Changing a minibinder against a putative helicase

The starting design is an 80-residue, three-helix minibinder against a putative helicase from Candidatus Accumulibacter cognatus. All structures and shifts in binding described here come from computation, with no measurement to confirm them.

Target: MFDYVYGVGHSPTFRSRFNALIKRDYLRIPITSSSDLAATLAHLGHQLIALHLLKSTKVAHPNTAFIGSRHPEVEKISWSRNTVWLDKAQTTGFQGVPEDVWNFHIGGYQVCEKWLKDRKGRTLSQDDIAHYQKIVVALSETIRLMAEIDRVIDAHGGWPGAFQATATA

Starting design: MSVREEFEKKFKEVFREFAKDKLGITDEEEIEKLYKKFKELSEGMSLANIFNFTKNDLEIFAKFLQYLIEKMYLKMLEAQ

In silico complex, binder last:
Amino acid sequence: MFDYVYGVGHSPTFRSRFNALIKRDYLRIPITSSSDLAATLAHLGHQLIALHLLKSTKVAHPNTAFIGSRHPEVEKISWSRNTVWLDKAQTTGFQGVPEDVWNFHIGGYQVCEKWLKDRKGRTLSQDDIAHYQKIVVALSETIRLMAEIDRVIDAHGGWPGAFQATATA
Amino acid sequence: MSVREEFEKKFKEVFREFAKDKLGITDEEEIEKLYKKFKELSEGMSLANIFNFTKNDLEIFAKFLQYLIEKMYLKMLEAQ
């Protein structure tokens, strides 16, 4: 099931070891023989997919407040006081972005910063503001679900005990 | 469209990009054969399914999974 591999692929432990596994010519998809673990990881993976497609009901309820200018230009991007600022004076921005959400990286880029950098010099529309707020919710939930993925793996024997010993053949 | 249907569409789209850009495969028949292998692997997580795949197939699929995850976040940034 797609959900399973998407869930396992978001394991913080798996992701931190990914480059080491490549260098040892040992990169493979972890497979569990536990039907309970497989179903749980698939369920977590499904929730991640729904978040990243912006189809989760969670993204309909912003966890941030937009403050400041009625015509927000993306001038200078910064983060302080749990706020993603758009201007040099730090008066316009998205209030309620925790440090772990702001610092979230995937594929070598900082997700919260990349969206804004791609829009530097532009004025954000109301649809743009809503879209960013959905992204922030999705990332907040993603971080929580990634931690839960490793917690359930740990409950089933941890790495590598929760997964079948690789067919070394 | 359901979450599952939309994801399957994006999975295939991203796979085709990966095959062309990272593997250098341009033959549509070859792309489709590899896609079916990876779809089967992603849907069936048993030793029997893995036995049907070479070490090279499993390595390429793991690289594809990381590529897919990265692309899903980019798609999220582009969504309206």
């Amino acid at each position: 099931m797609f959900d399973y591999v998407y869930g396992v692929g978001h394991s913080p432990t798996f992701r931190s070891r990914f480059n080491a596994l490549i260098k040892r010519d040992y990169l493979r998809i972890p497979i569990t023989s536990s039907s309970d673990l497989a179903a749980t990881l698939a369920h977590l993976g499904h929730q991640l997919i729904a978040l990243h497609l912006l189809k989760s009901t969670k993204v309909a309820h912003p966890n941030t407040a937009f403050i400041g200018s009625r015509h927000p230009e993306v001038e200078k991007i910064s983060w302080s006081r749990n706020t993603v600022w758009l201007d040099k004076a730090q008066t316009t921005g998205f209030q309620g972005v925790p440090e772990d959400v702001w610092n979230f990286h995937i594929g070598g880029y900082q997700v919260c910063e990349k969206w804004l950098k791609d829009r530097k010099g532009r004025t954000l529309s109301q649809d743009d503001i809503a879209h960013y707020q959905k992204i922030v919710v999705a990332l907040s939930e993603t971080i929580r679900l990634m931690a839960e993925i490793d917690r359930v793996i740990d409950a089933h024997g941890g790495w590598p005990g929760a997964f079948q010993a690789t067919a070394t053949a | 469209m359901s979450v599952r249907e939309e994801f399957e569409k994006k999975f295939k789209e991203v796979f085709r990009e990966f095959a062309k850009d990272k593997l250098g495969i341009t033959d549509e028949e070859e792309i489709e054969k590899l896609y079916k292998k990876f779809k089967e692997l992603s849907e069936g997580m048993s030793l029997a399914n893995i036995f049907n795949f070479t070490k090279n197939d499993l390595e390429i699929f793991a690289k594809f999974l990381q590529y897919l995850i990265e692309k899903m976040y980019l798609k999220m940034l582009e969504a309206q």

Binder helices 1 and 2 gather around target F2, with helix 1 also reaching target L53 and K55. Helix 3 runs from the target loop around I29 to a largely nonpolar surface, where binder Y73, M76 and L77 meet target H52, F104, W115 and I135. Each step changes the parent, meaning the best design so far, and is judged against it.

1. Is there any binding penalty from S42Q with A62S? Yes, a penalty is predicted. Q42 keeps target F2 and adds target M1, while S62 trades contact with target R28 for a hydrogen bond to the backbone of target I29. Helix 2 loses contacts elsewhere, which may offset these gains.

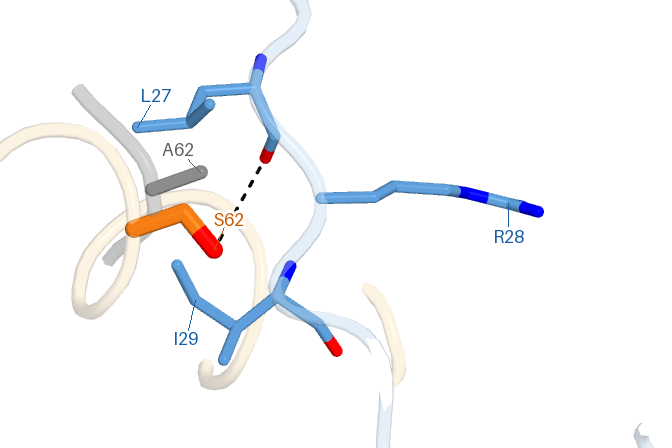
A62S beside target L27, R28 and I29, with the old side chain gray, the new one orange and target residues blue. Dashes in these pictures mark polar contacts in a single prediction; the text follows the consensus of the predictions, so the two can differ.

2. Is binding worse or better with E8F, I69Q, M72I and M76Q? It is predicted to be far worse. In the parent, I69, M72 and M76 cover target Y6, I106, L53 and I135, and polar glutamines plausibly suit that surface poorly. The variant has no reliable modelled position, so its contacts cannot settle the cause.

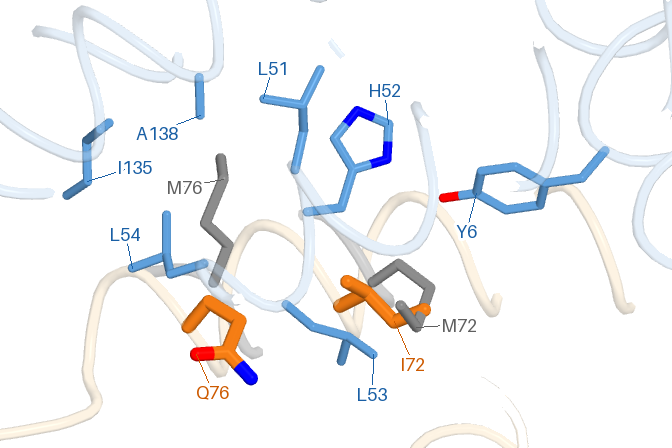
M76Q and M72I near target Y6, H52, L53, L54 and I135.

3. What do L65E and A79K do to the strength of the complex? They weaken it in the prediction. L65 lies against target V5 and I29, whereas E65 leaves I29 and sits by target V5 and G9. K79 retains the backbone hydrogen bond to target H131, so a charge among nonpolar neighbors at 65 is the likelier cost.

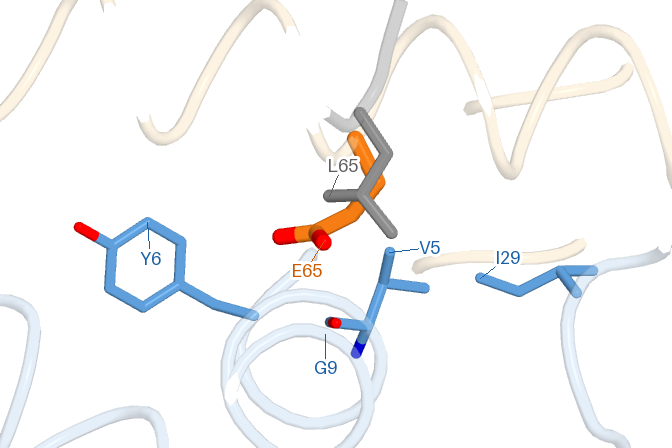
L65E among target V5, Y6, G9 and I29.

4. Does the variant with E6D, F61M, A62L and E70V lose affinity? No, predicted affinity is about the same, and the parent stays. D6 keeps the salt bridge to target K55, and V70 replaces a backbone hydrogen bond with packing against target I106 and Y109. L62 reaches target F14, F18 and P30, perhaps balancing the loss of target V5 and I29 at binder position 61.

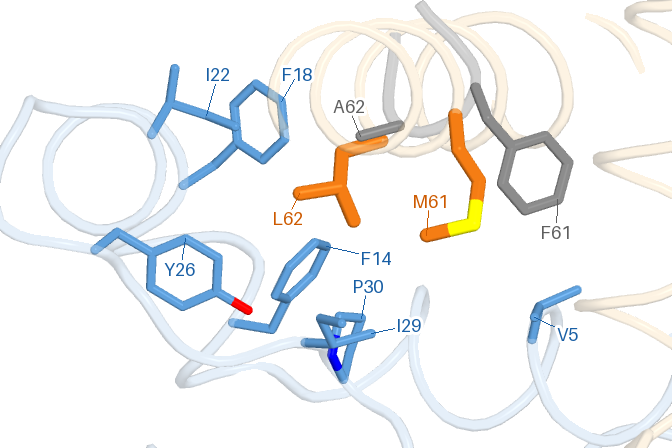
A62L and F61M with target V5, F14, F18, I29 and P30.

5. Do Y73R and A79V carry any binding penalty? Yes, a large one is predicted. R73 keeps the tyrosine's hydrogen bond to target H10 but loses the one to target H52, along with contact with target L139. It also brings positive charge near target R15, a likely source of repulsion. V79 gives up the backbone bond to target H131 and may share the blame.

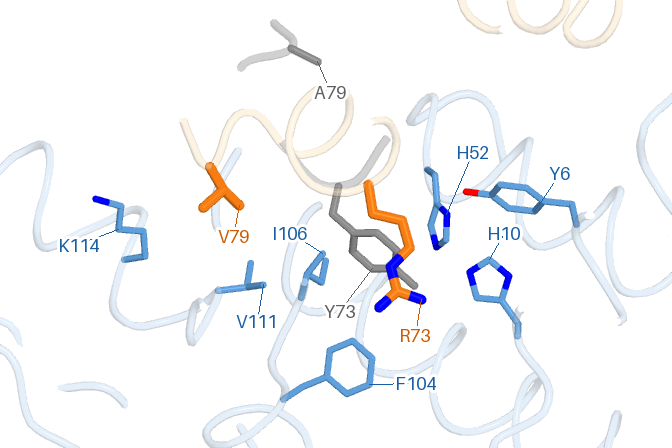
Y73R and A79V with target H10, H52, F104 and I106.

6. Is binding worse or better with V3P and M76P? Far worse, by the prediction. In the parent, V3 touches target H46, A50 and K55, and M76 touches target H52, L54 and I135. Proline lacks the backbone hydrogen that a helix uses and may distort helix 3, but the variant cannot be placed with confidence.

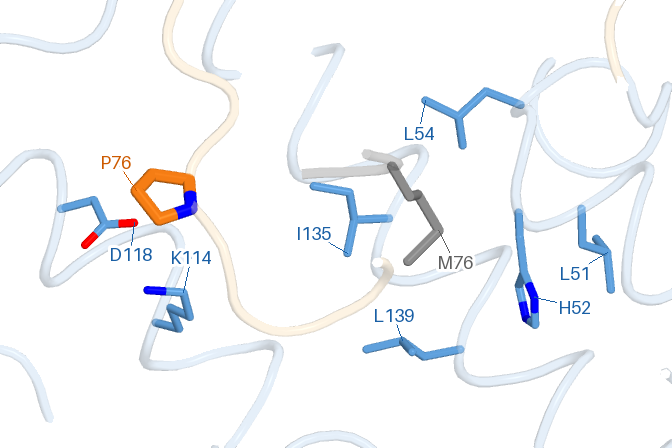
M76P, with the variant laid onto the parent's pose, near target H52, L54 and I135.

7. What do F7V, K10Q, L74G and L77Y do to the strength of the complex? They are expected to weaken it. V7 loses the rings of target F2 and Y6, Q10 only grazes target L53, and G74 no longer holds target Y109 and K114. Y77 keeps target W115 but exchanges target I135 for V111. Lost packing and a helix-loosening glycine could both contribute.

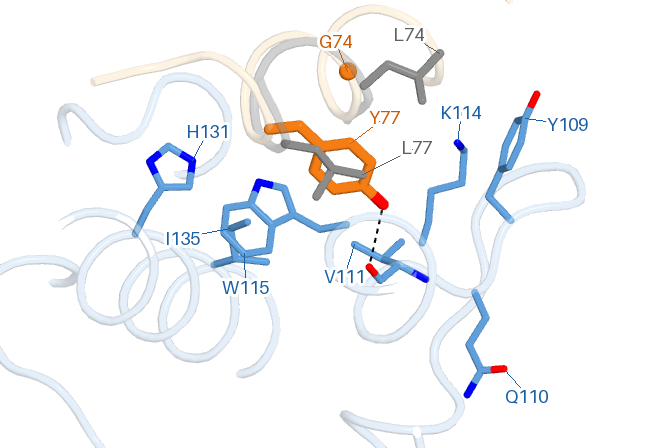
L77Y and L74G beside target Y109, V111, K114, W115 and I135.

8. Does the variant with F11W and Y73F lose affinity? No, computed affinity is roughly preserved, and the parent is retained. W11 still meets target F2. F73 forfeits the hydrogen bonds to target H10 and H52 yet stays against target H52, F104, I106 and L139, suggesting that packing matters more here than the hydroxyl.

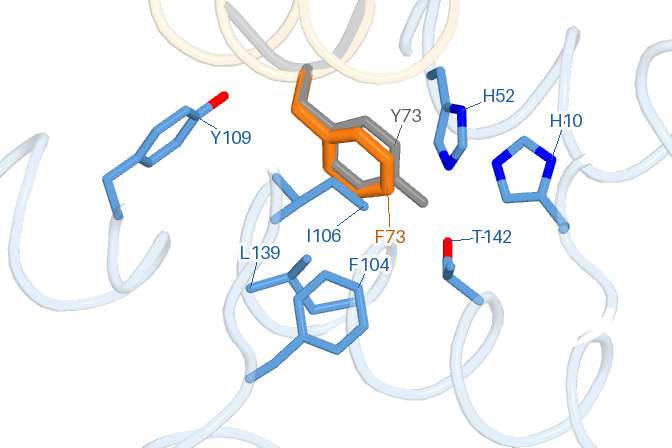
Y73F among target H10, H52, F104, I106, L139 and T142.

9. Is there any binding penalty from E6A, K39E, F61G and E78I? Yes, the predicted penalty is large. A6 loses the salt bridge to target K55, E39 leaves target F2, and position 78 has little contact either way. G61 removes the ring that lay on target V5 and I29 and may also destabilize helix 3, though no single change is isolated.

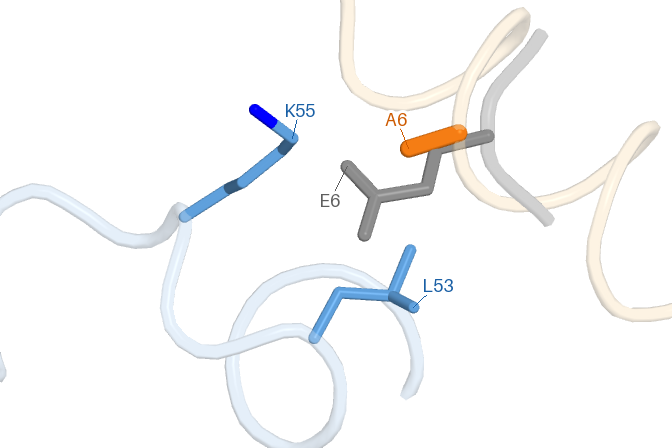
E6A beside target L53 and K55.

10. Is binding worse or better with S46E and A48G? It is predicted to be better, and this variant becomes the parent. Neither original residue touches the target consistently. E46 now rests against target Y4, probably helped by its longer side chain, while G48, in a loop, just brushes target I31 and Q164. Binder S42 also gains a hydrogen bond to the backbone of target M1. Either change could be responsible.

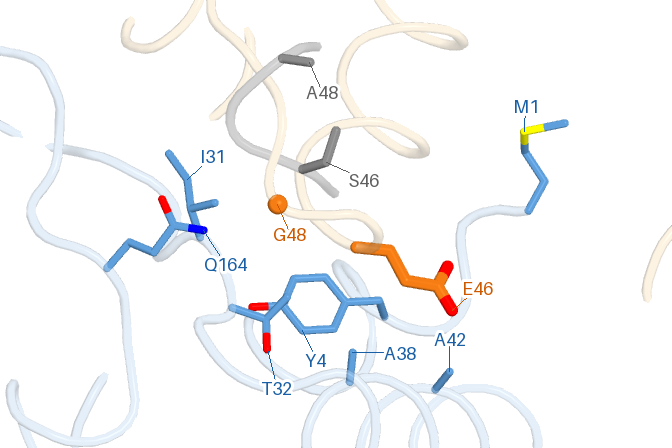
S46E and A48G, with the old binder laid onto the new pose, near target M1, Y4, I31 and Q164.

11. What do E46L and M76I do to the strength of the complex? They greatly weaken it in the prediction. L46 still meets target Y4. I76 keeps only target H52, losing target L54 and I135 and the backbone bond to target H131. Shorter, branched isoleucine seems unable to match methionine's reach, although E46L may also matter.

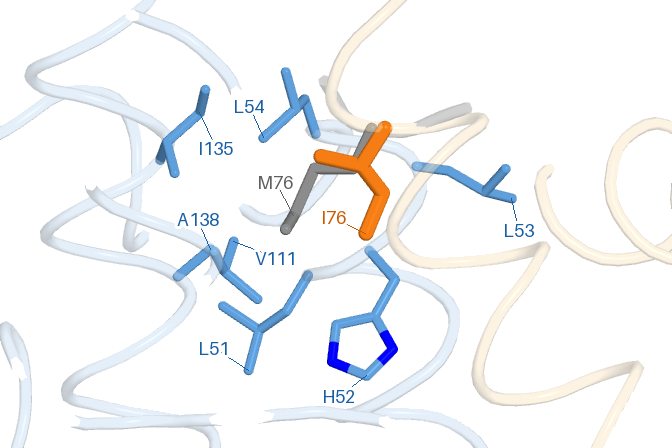
M76I with target H52, L54, I135 and A138.

12. Does the variant with F7V, M45V, L65F and E70T lose affinity? No, modelled affinity holds about level, and the changes are not kept. V7 shifts from target F2 and Y6 toward L53, and V45 loses target V5. F65 covers target V5 and Y6, possibly compensating, while T70 moves from target G107 to Y109.

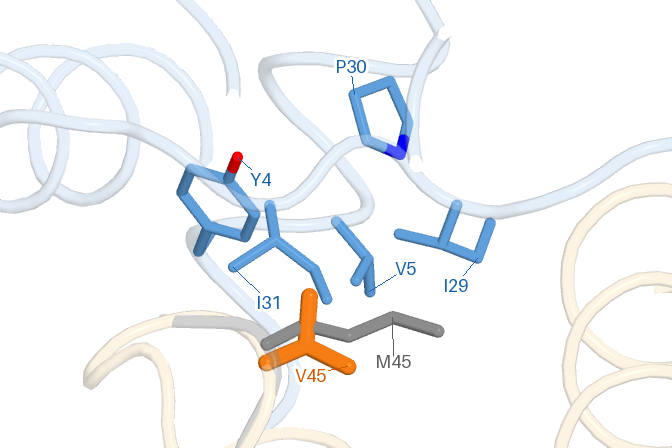
M45V among target Y4, V5, I29, P30 and I31.

13. Do F11M and E43L bring any binding penalty? None is predicted, and no bonus either, so the parent stands. M11 takes over the contact with target F2, and L43 hardly reaches target M1, just like the glutamate before it. Together with step 8, this suggests that position 11 accepts several large nonpolar side chains.

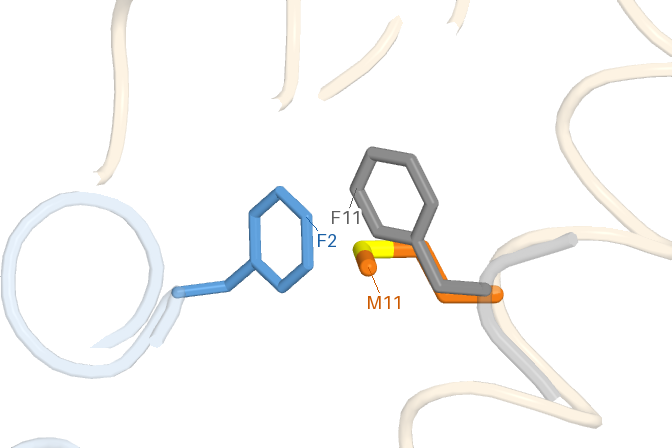
F11M beside target F2.

14. Is binding worse or better with F61L, I69A, E70L and Y73L? Neither; it is predicted to be about unchanged, and the parent remains. L61 loses target V5, and A69 keeps only target H10. L73 lacks the tyrosine's hydrogen bonds but holds target H52, F104 and I106. L70 spreads from target G107 onto I106 and Y109, which may make up for those losses.

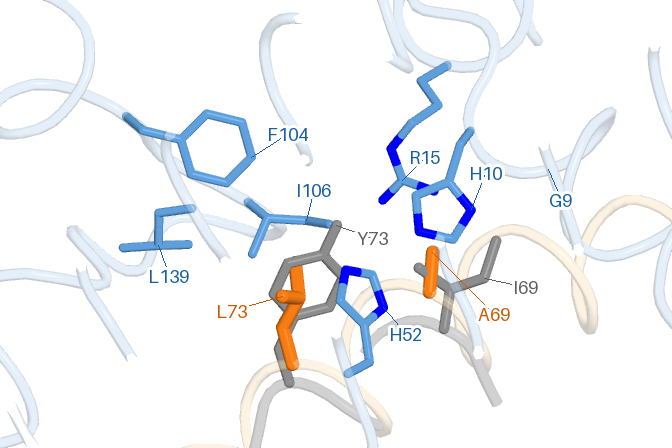
Y73L and I69A with target G9, H10, H52, F104 and I106.

15. What do E59Q, A62M, I69A and Y73L do to the strength of the complex? They are predicted to strengthen it, and the changes are kept. Q59 removes a negative charge near target D25 and lies against target L27. M62 reaches the nonpolar patch of target F14, F18 and P30, whereas alanine touched target L27, R28 and I29. A69 and L73 sit as in step 14, so the gain plausibly comes from positions 59 and 62, though neither is tested alone.

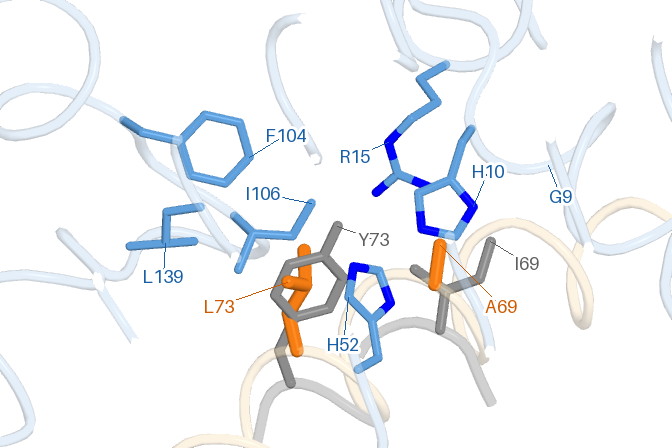
Y73L and I69A near target H10, R15, H52, F104 and I106.

The best design overall is that of step 15, carrying S46E, A48G, E59Q, A62M, I69A and Y73L. It is predicted to bind better than the start, with a confidently modelled interface.

Final design: MSVREEFEKKFKEVFREFAKDKLGITDEEEIEKLYKKFKELSEGMELGNIFNFTKNDLQIFMKFLQYLAEKMLLKMLEAQ

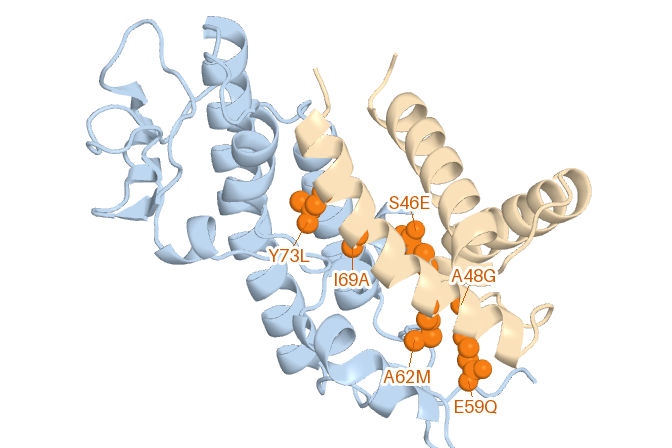
The whole final complex, with the target pale blue, the binder pale orange and side chains that differ from the start as orange spheres.

What does this target want from a binder? The predictions favor a long nonpolar face on helix 3. It carries methionine at 76 reaching target L54 and I135, leucines at 74 and 77 by target K114, and leucine or an aromatic ring at 73 against target F104 and I106. Nonpolar bulk suits 65, and a long nonpolar side chain at 62 does well alongside a neutral one at 59. On the other helices, the favored design keeps a large nonpolar residue at 11 against target F2, an acid at 6 by target K55, and glutamate at 46 on target Y4, paired with glycine at 48.

The predictions disfavor variants with glutamate at 65, arginine at 73, glycine or proline within helix 3, or any of the tested replacements for M76. Because every step combines changes, these preferences for single positions remain inferences.